The target is a MarR-family DNA-binding transcriptional regulator from Succinivibrio, or possibly one domain of it. The site is mostly helical, spanning target residues around D38 and R57 and a stretch from N126 to N140. All structures and binding changes described here are computational predictions, not observations.

Target sequence: MKHCIVALSSTLHRFAREFLERQLKENGLKGIVPSHGDILASLYQKQTLTMQELAGRINRTKATTTVLVDKLEKLELVSRVKSEKDSRVYLVSLTEKGKSYEQLFNQIAENMNSRVMNNLTEDEANLLENLLTRAISGFNK

Starting nanobody, numbered sequentially: QVQLVESGGGLVQAGGSLRLSCAASGSLTMFAREGWYRQAPGKQRELVAAIGAYSNTNYADSVKGRFTLSRDNAKNTVYLQMNSLKPEDTAVYYCNVVSNGDYWGQGTQVTVSS

In silico complex, binder last:
Amino acid sequence: MKHCIVALSSTLHRFAREFLERQLKENGLKGIVPSHGDILASLYQKQTLTMQELAGRINRTKATTTVLVDKLEKLELVSRVKSEKDSRVYLVSLTEKGKSYEQLFNQIAENMNSRVMNNLTEDEANLLENLLTRAISGFNK
Amino acid sequence: QVQLVESGGGLVQAGGSLRLSCAASGSLTMFAREGWYRQAPGKQRELVAAIGAYSNTNYADSVKGRFTLSRDNAKNTVYLQMNSLKPEDTAVYYCNVVSNGDYWGQGTQVTVSS
Repeated sequence: MKHCIVALSSTLHRFAREFLERQLKENGLKGIVPSHGDILASLYQKQTLTMQELAGRINRTKATTTVLVDKLEKLELVSRVKSEKDSRVYLVSLTEKGKSYEQLFNQIAENMNSRVMNNLTEDEANLLENLLTRAISGFNK
Repeated sequence: QVQLVESGGGLVQAGGSLRLSCAASGSLTMFAREGWYRQAPGKQRELVAAIGAYSNTNYADSVKGRFTLSRDNAKNTVYLQMNSLKPEDTAVYYCNVVSNGDYWGQGTQVTVSS
């Protein structure tokens, strides 16, 4: 491989995940992994989602997503009910306790963003996003 | 999987305004990057504006201060408010979403007359 774009992207992702895990532990959310945070972030954006929609948004299988939702439900951060339209479909939404953590999760996301941007100018970050997008588009052929 | 429906293009006089809409159907990942590109005849397609998952925006220099990108997450829709339009803004405008794939709209014509 002539350039290490994919390997560097993977390394950046791993370090970001480890940073998020530390932020969650430091804020009293032991036993919560970054993928639990992704579910909560998805629900802060869209108040109610099906299990299948959540799996798509966090890019995980439905089985893995169910395990993650089970944990969040035990912590009383989300609730799950059957859809009135289709009893085979579960709807997942935030509890009041889950909603109360929105500011914390927003701060954790901002802390991660600050780490990523620590050595980049705004123009460099914009260029990097553009270039990564173009690289991703190369897989549409 | 994801389909994009664009609207709001048309003919307008210089100095006028248009608002483009792009509604996404289907599931976007939480890390989706959404935005608008444009291509004038005989020119390369260029980024106009994009908004990332954390509402971080990026504007082409030629449109800064005149165009505003906004997003309605409940409707899976992004809007491009185009003010103070100039003849050089004449182009086909394409909605783009990068999510678990790379998706493009069909394009909408914007024509700015003198």

Initially, binder M30 (CDR1) packs on target D38 and R57, and binder R33 forms a salt bridge with target E129. Binder N58 (CDR2) hydrogen-bonds to target N126 and N130, while V98 and D102 (CDR3) meet the target's C-terminal end. All mutations are in the binder, and each mutant is compared with the parent sequence, the best design so far.

S27T/L28Y/N56H alters CDR1 and CDR2 residues that only graze target E53, R57 and E129, respectively. Computed binding goes down sharply. No reliable pose emerges, and such marginal original contacts do not explain the loss.

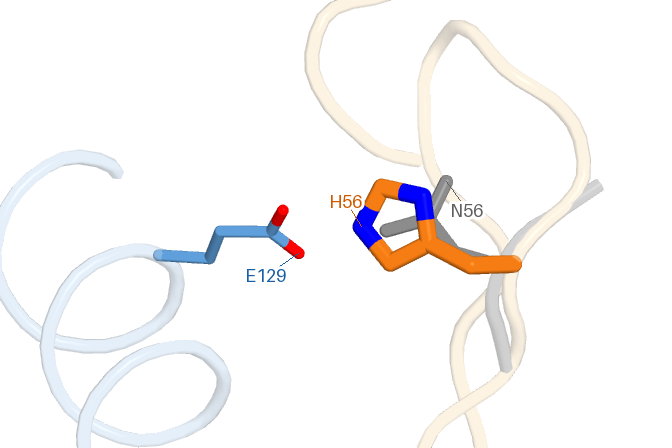
N56H near target E129, overlaid on the parent pose, with the old side chain gray, the new one orange and target residues blue. The close-ups each come from a single predicted structure, whose polar contacts are dashed; the description keeps to bonds found in a majority of the models.

In T29D/F31W/V98D, the original T29 brushes target G56 and R57, F31 has no stable contact, and V98 packs on target I136. The combination is expected to hurt greatly, and the model cannot place it confidently. A charge beside hydrophobic I136 could be costly, but no mutation is isolated.

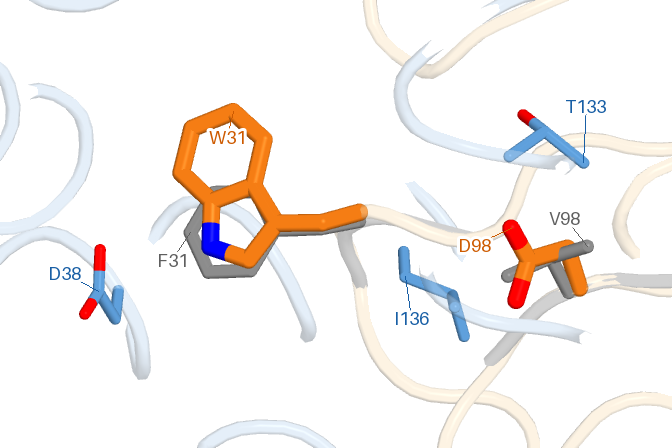
F31W and V98D overlaid on the parent pose, with target D38, T133 and I136.

M30F replaces the methionine that packs on target D38 and R57 and shares a backbone hydrogen bond with R57. Computed binding falls steeply, with no dependable pose. In this background, the rigid ring may be harder to accommodate than a flexible methionine.

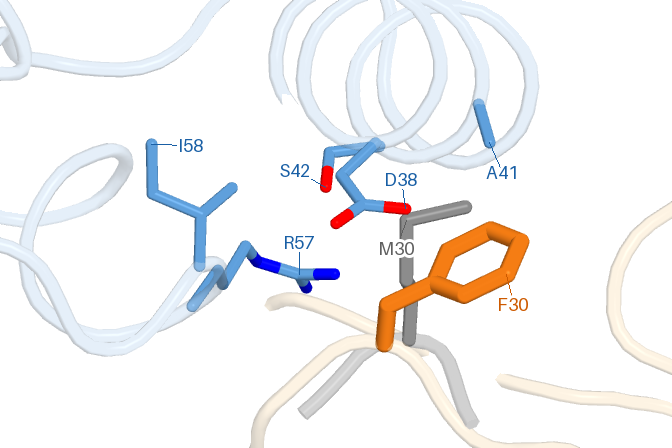
M30F with target D38, A41, S42, R57 and I58.

T29N/M30F/D102A changes the same methionine, its weakly contacting neighbor, and an aspartate that packs against and hydrogen-bonds to target S137 and N140. Computed binding goes up, and this becomes the parent sequence. N29 rests on target R57, while F30 packs on target D38, A41 and S42 and makes backbone hydrogen bonds to Q45 and R57. A102 lies against target T133, I136 and S137, its backbone bonding to N140. Binder Y37 gains target N130 and binder Y54 gains target A41, though R33 loses its hydrogen bonds to target N130 and T133. Since M30F alone scores poorly, the ring apparently needs at least one companion mutation.

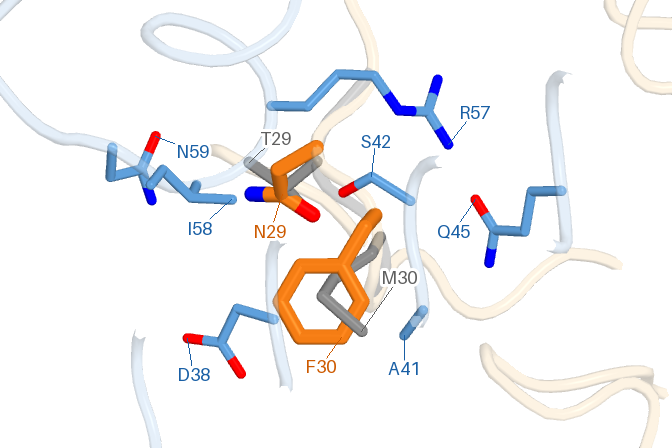
M30F and T29N with target D38, A41, S42, Q45 and R57.

F31Y/Y54F/N58D affects F31, which skims target R57 and N59; Y54, which packs on target A41, F105 and A109; and N58, which hydrogen-bonds to target N126. A large drop in binding is predicted. Neither Y31 nor F54 holds a steady contact, and D58 touches N126 without the hydrogen bond. The CDR2 hydroxyl and amide may both matter, although their effects cannot be separated.

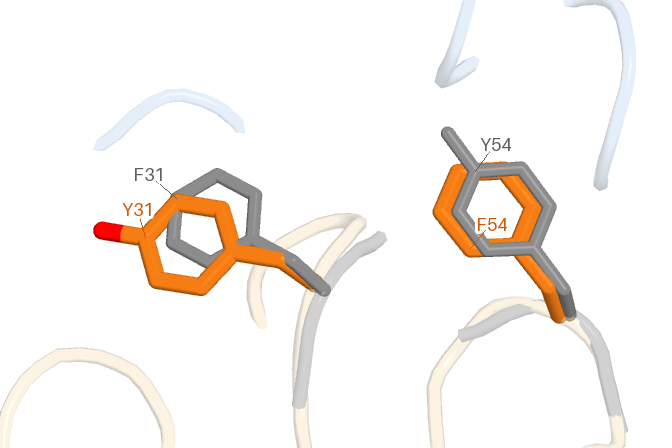
Y54F and F31Y, with the parent overlaid on the new pose and no target residue close enough to draw.

L28Y/A53Y/G101F enlarges L28 and G101, which lie at the fringe of the interface, and A53, whose backbone hydrogen-bonds to target Q45. This is expected to hurt badly. No credible pose results, possibly because the added rings crowd the interface or reshape the loops.

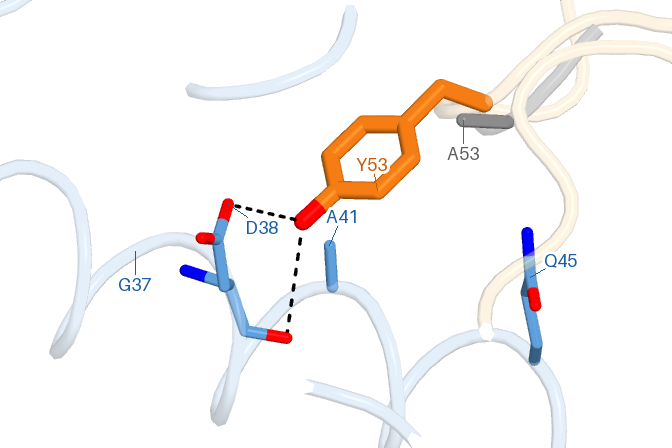
A53Y with target G37, D38, A41 and Q45.

V98I lengthens a CDR3 valine packed on target T133 and I136. Computed binding goes down. I98 retains only T133, and binder Y37 and A102 also lose some packing, suggesting that even an extra methylene disturbs the fit against this helix.

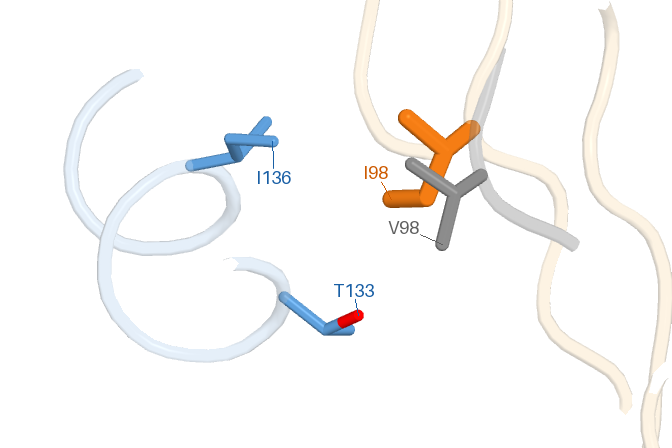
V98I with target T133 and I136.

F30L/R33Y/Y103W replaces the ring on target D38, A41 and S42, the arginine paired with target E129, and a tyrosine grazing target N140. The model expects these changes to hurt. L30 loses S42 and the backbone bond to target Q45, Y33 trades the salt bridge for a hydrogen bond, and W103 remains peripheral. Reduced packing and the missing charge are both plausible causes.

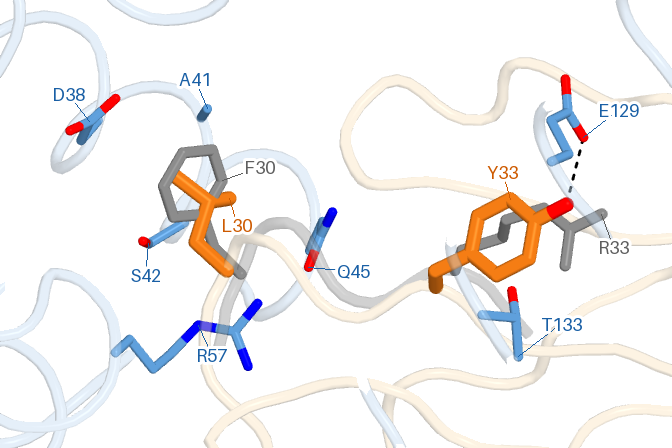
F30L and R33Y with target D38, A41, S42, Q45 and E129.

N29T restores the starting threonine in place of an asparagine packed on target R57. Computed binding goes up, and the parent sequence now carries only M30F/D102A. T29 makes little contact, but F30 additionally reaches target I58, so threonine may let the ring settle better. Comparison with M30F alone also shows that D102A is expected to help when F30 is present.

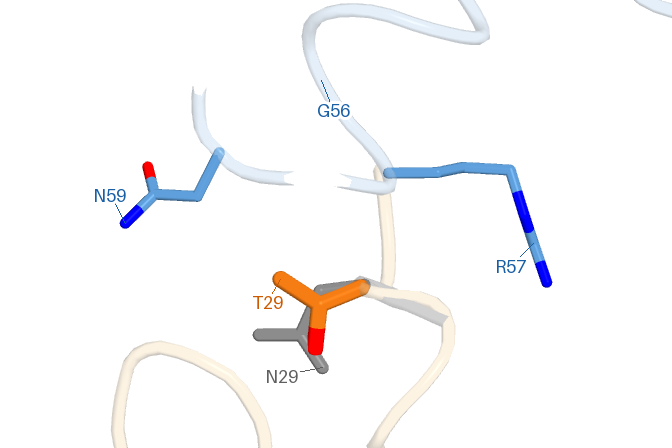
N29T with target G56, R57 and N59.

N96I changes a residue at the base of CDR3 that scarcely meets target T133. Computed binding goes down markedly, and the pose becomes uncertain. Direct contacts do not account for this; the asparagine may support the loop's shape.

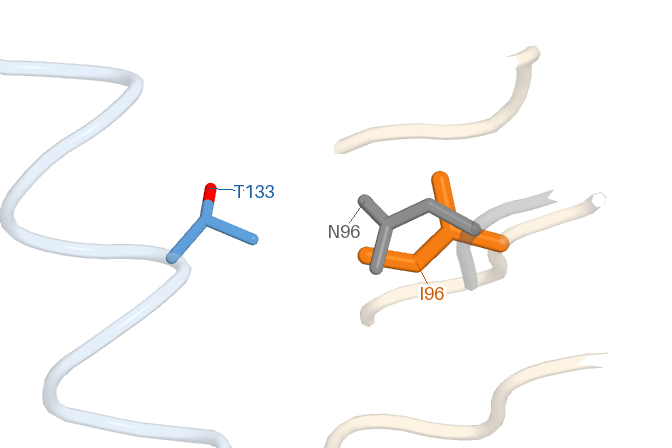
N96I with target T133.

A102G removes the methyl group from a residue that packs on target I136 and S137 and bonds through its backbone to N140. The mutation is expected to hurt substantially. G102 only brushes the target, and binder N73 loses target Q45. The methyl probably supplies close packing, while glycine may also loosen CDR3.

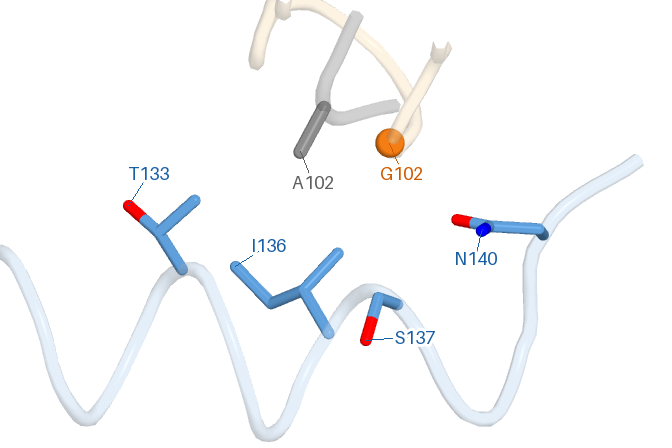
A102G with target T133, I136, S137 and N140.

F30L/R33Y/N96T changes the ring spanning target D38, A41, S42 and I58, the salt bridge to target E129, and the asparagine near target T133. Computed binding goes down. L30 packs only on D38 and A41, Y33 hydrogen-bonds to E129, and T96 stays marginal. New contacts from binder F31, R45 and L47 apparently fail to compensate.

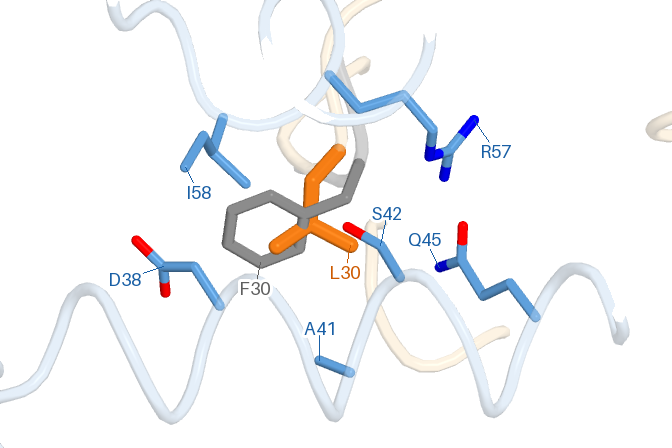
F30L with target D38, A41, S42, Q45, R57 and I58.

A102V enlarges the alanine lying against target I136 and S137. Predicted binding drops heavily, and no convincing pose is found. Together with the glycine and aspartate results, this suggests a space suited to a methyl group but too tight for branching.

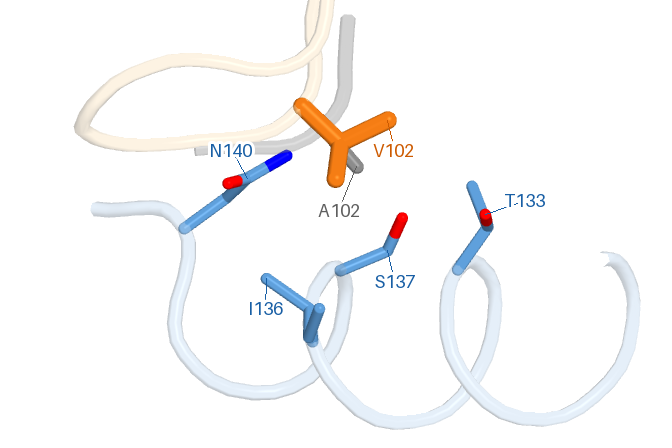
A102V with target T133, I136, S137 and N140.

N96D puts a charge on the residue lightly touching target T133. Computed binding goes down by a wide margin. D96 remains peripheral and binder Y103 and W104 gain contacts, but distant F30 loses target D38, A41 and S42. As with isoleucine, an indirect effect seems likely, here perhaps a shift of the whole binder.

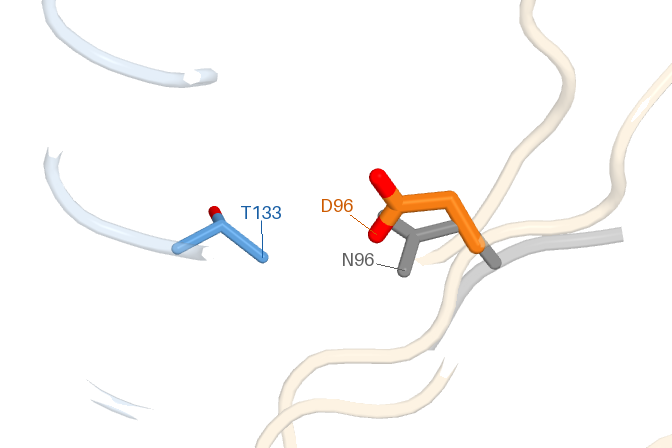
N96D with target T133.

F31I replaces a CDR1 ring that just reaches target R57. It is expected to hurt considerably. The I31 backbone bonds to target Q45, but binder F30 and A53 lose their own bonds to Q45, and F30 leaves target I58. F31 may therefore serve mainly to position its neighbors.

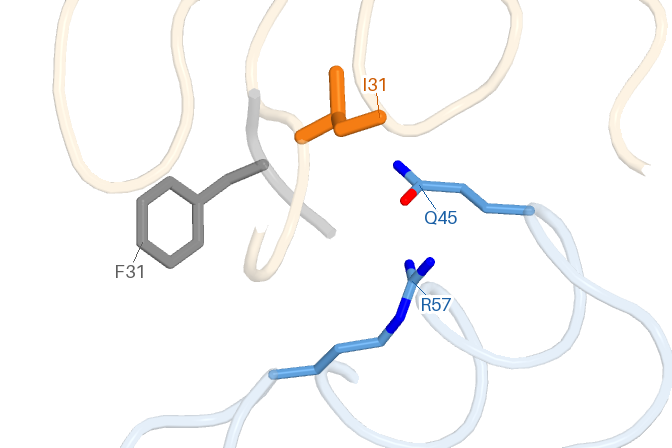
F31I with target Q45 and R57.

L28H/A53P/V98L alters L28, at the edge of target R57; A53, bonded to target Q45; and V98, packed on target T133 and I136. Computed binding goes down strongly. H28 hydrogen-bonds to the backbone of target G56 and packs on N59, and P53 keeps the Q45 bond. However, L98 loses T133 and F30 loses target Q45 and I58, which may outweigh the peripheral gains.

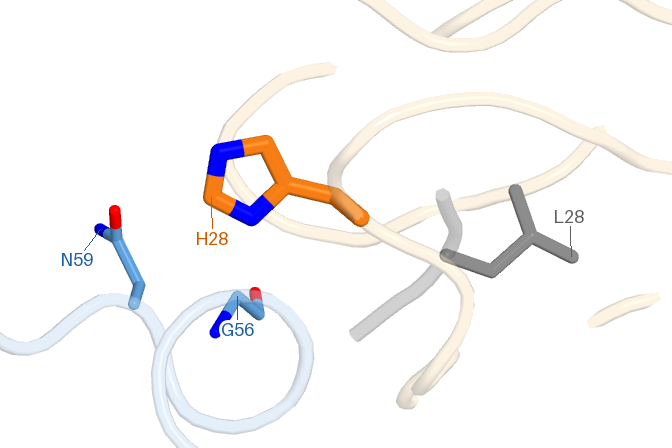
L28H with target G56 and N59.

F30L alone replaces the ring that packs on target D38, A41, S42 and I58 and whose backbone bonds to Q45 and R57. The predicted loss of binding is large. L30 keeps the other contacts but loses I58 and the Q45 bond, suggesting that leucine underfills this patch. The contacts do not explain why the mutants combining F30L with R33Y suffer less.

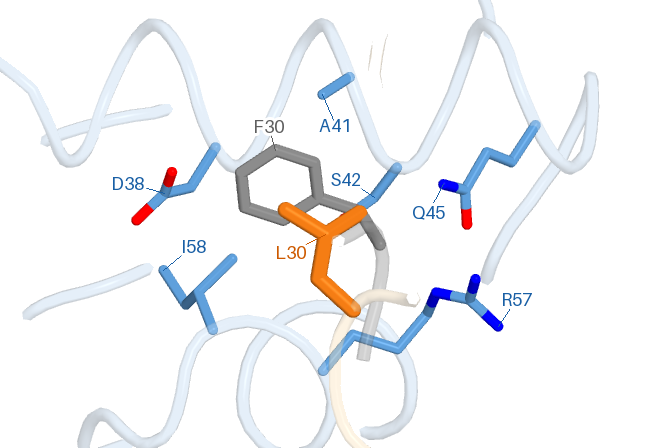
F30L with target D38, A41, S42, Q45, R57 and I58.

The best design is M30F/D102A. Its computed binding is far better than that of the starting nanobody, with a moderately confident interface.

Final sequence: QVQLVESGGGLVQAGGSLRLSCAASGSLTFFAREGWYRQAPGKQRELVAAIGAYSNTNYADSVKGRFTLSRDNAKNTVYLQMNSLKPEDTAVYYCNVVSNGAYWGQGTQVTVSS

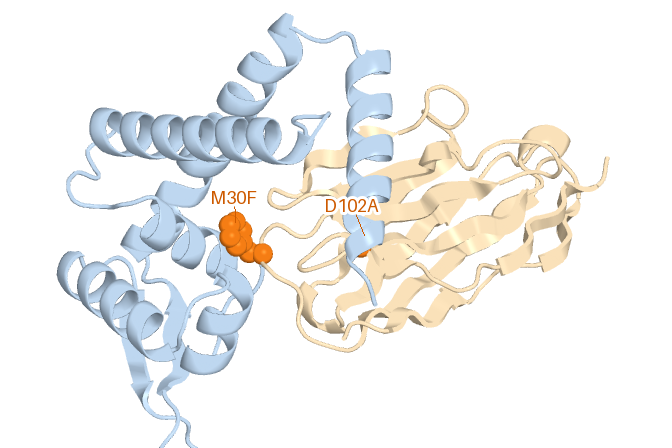
The final complex, with the target pale blue, the binder pale orange and the side chains differing from the start as orange spheres.

The predictions favor a binder that fits both parts of this site closely. Phenylalanine at binder position 30 covers target D38, A41, S42 and I58 and makes backbone bonds to Q45 and R57, with T29 and F31 preferred beside it. Its benefit appears only alongside alanine at binder position 102, which packs on target I136 and S137. Valine at binder position 98 provides a compact hydrophobic contact with target T133 and I136.

The favored design also pairs binder R33 with target E129, Y37 with target N130, N58 with target N126, A53 and N73 with target Q45, and Y54 with target A41 and A109, although none of these is tested alone. The predictions argue against leucine at binder position 30, larger or charged residues at 98, and glycine, valine or aspartate at 102. They also favor keeping binder F31 and N96, whose replacement is expected to hurt despite their minimal contact with the target.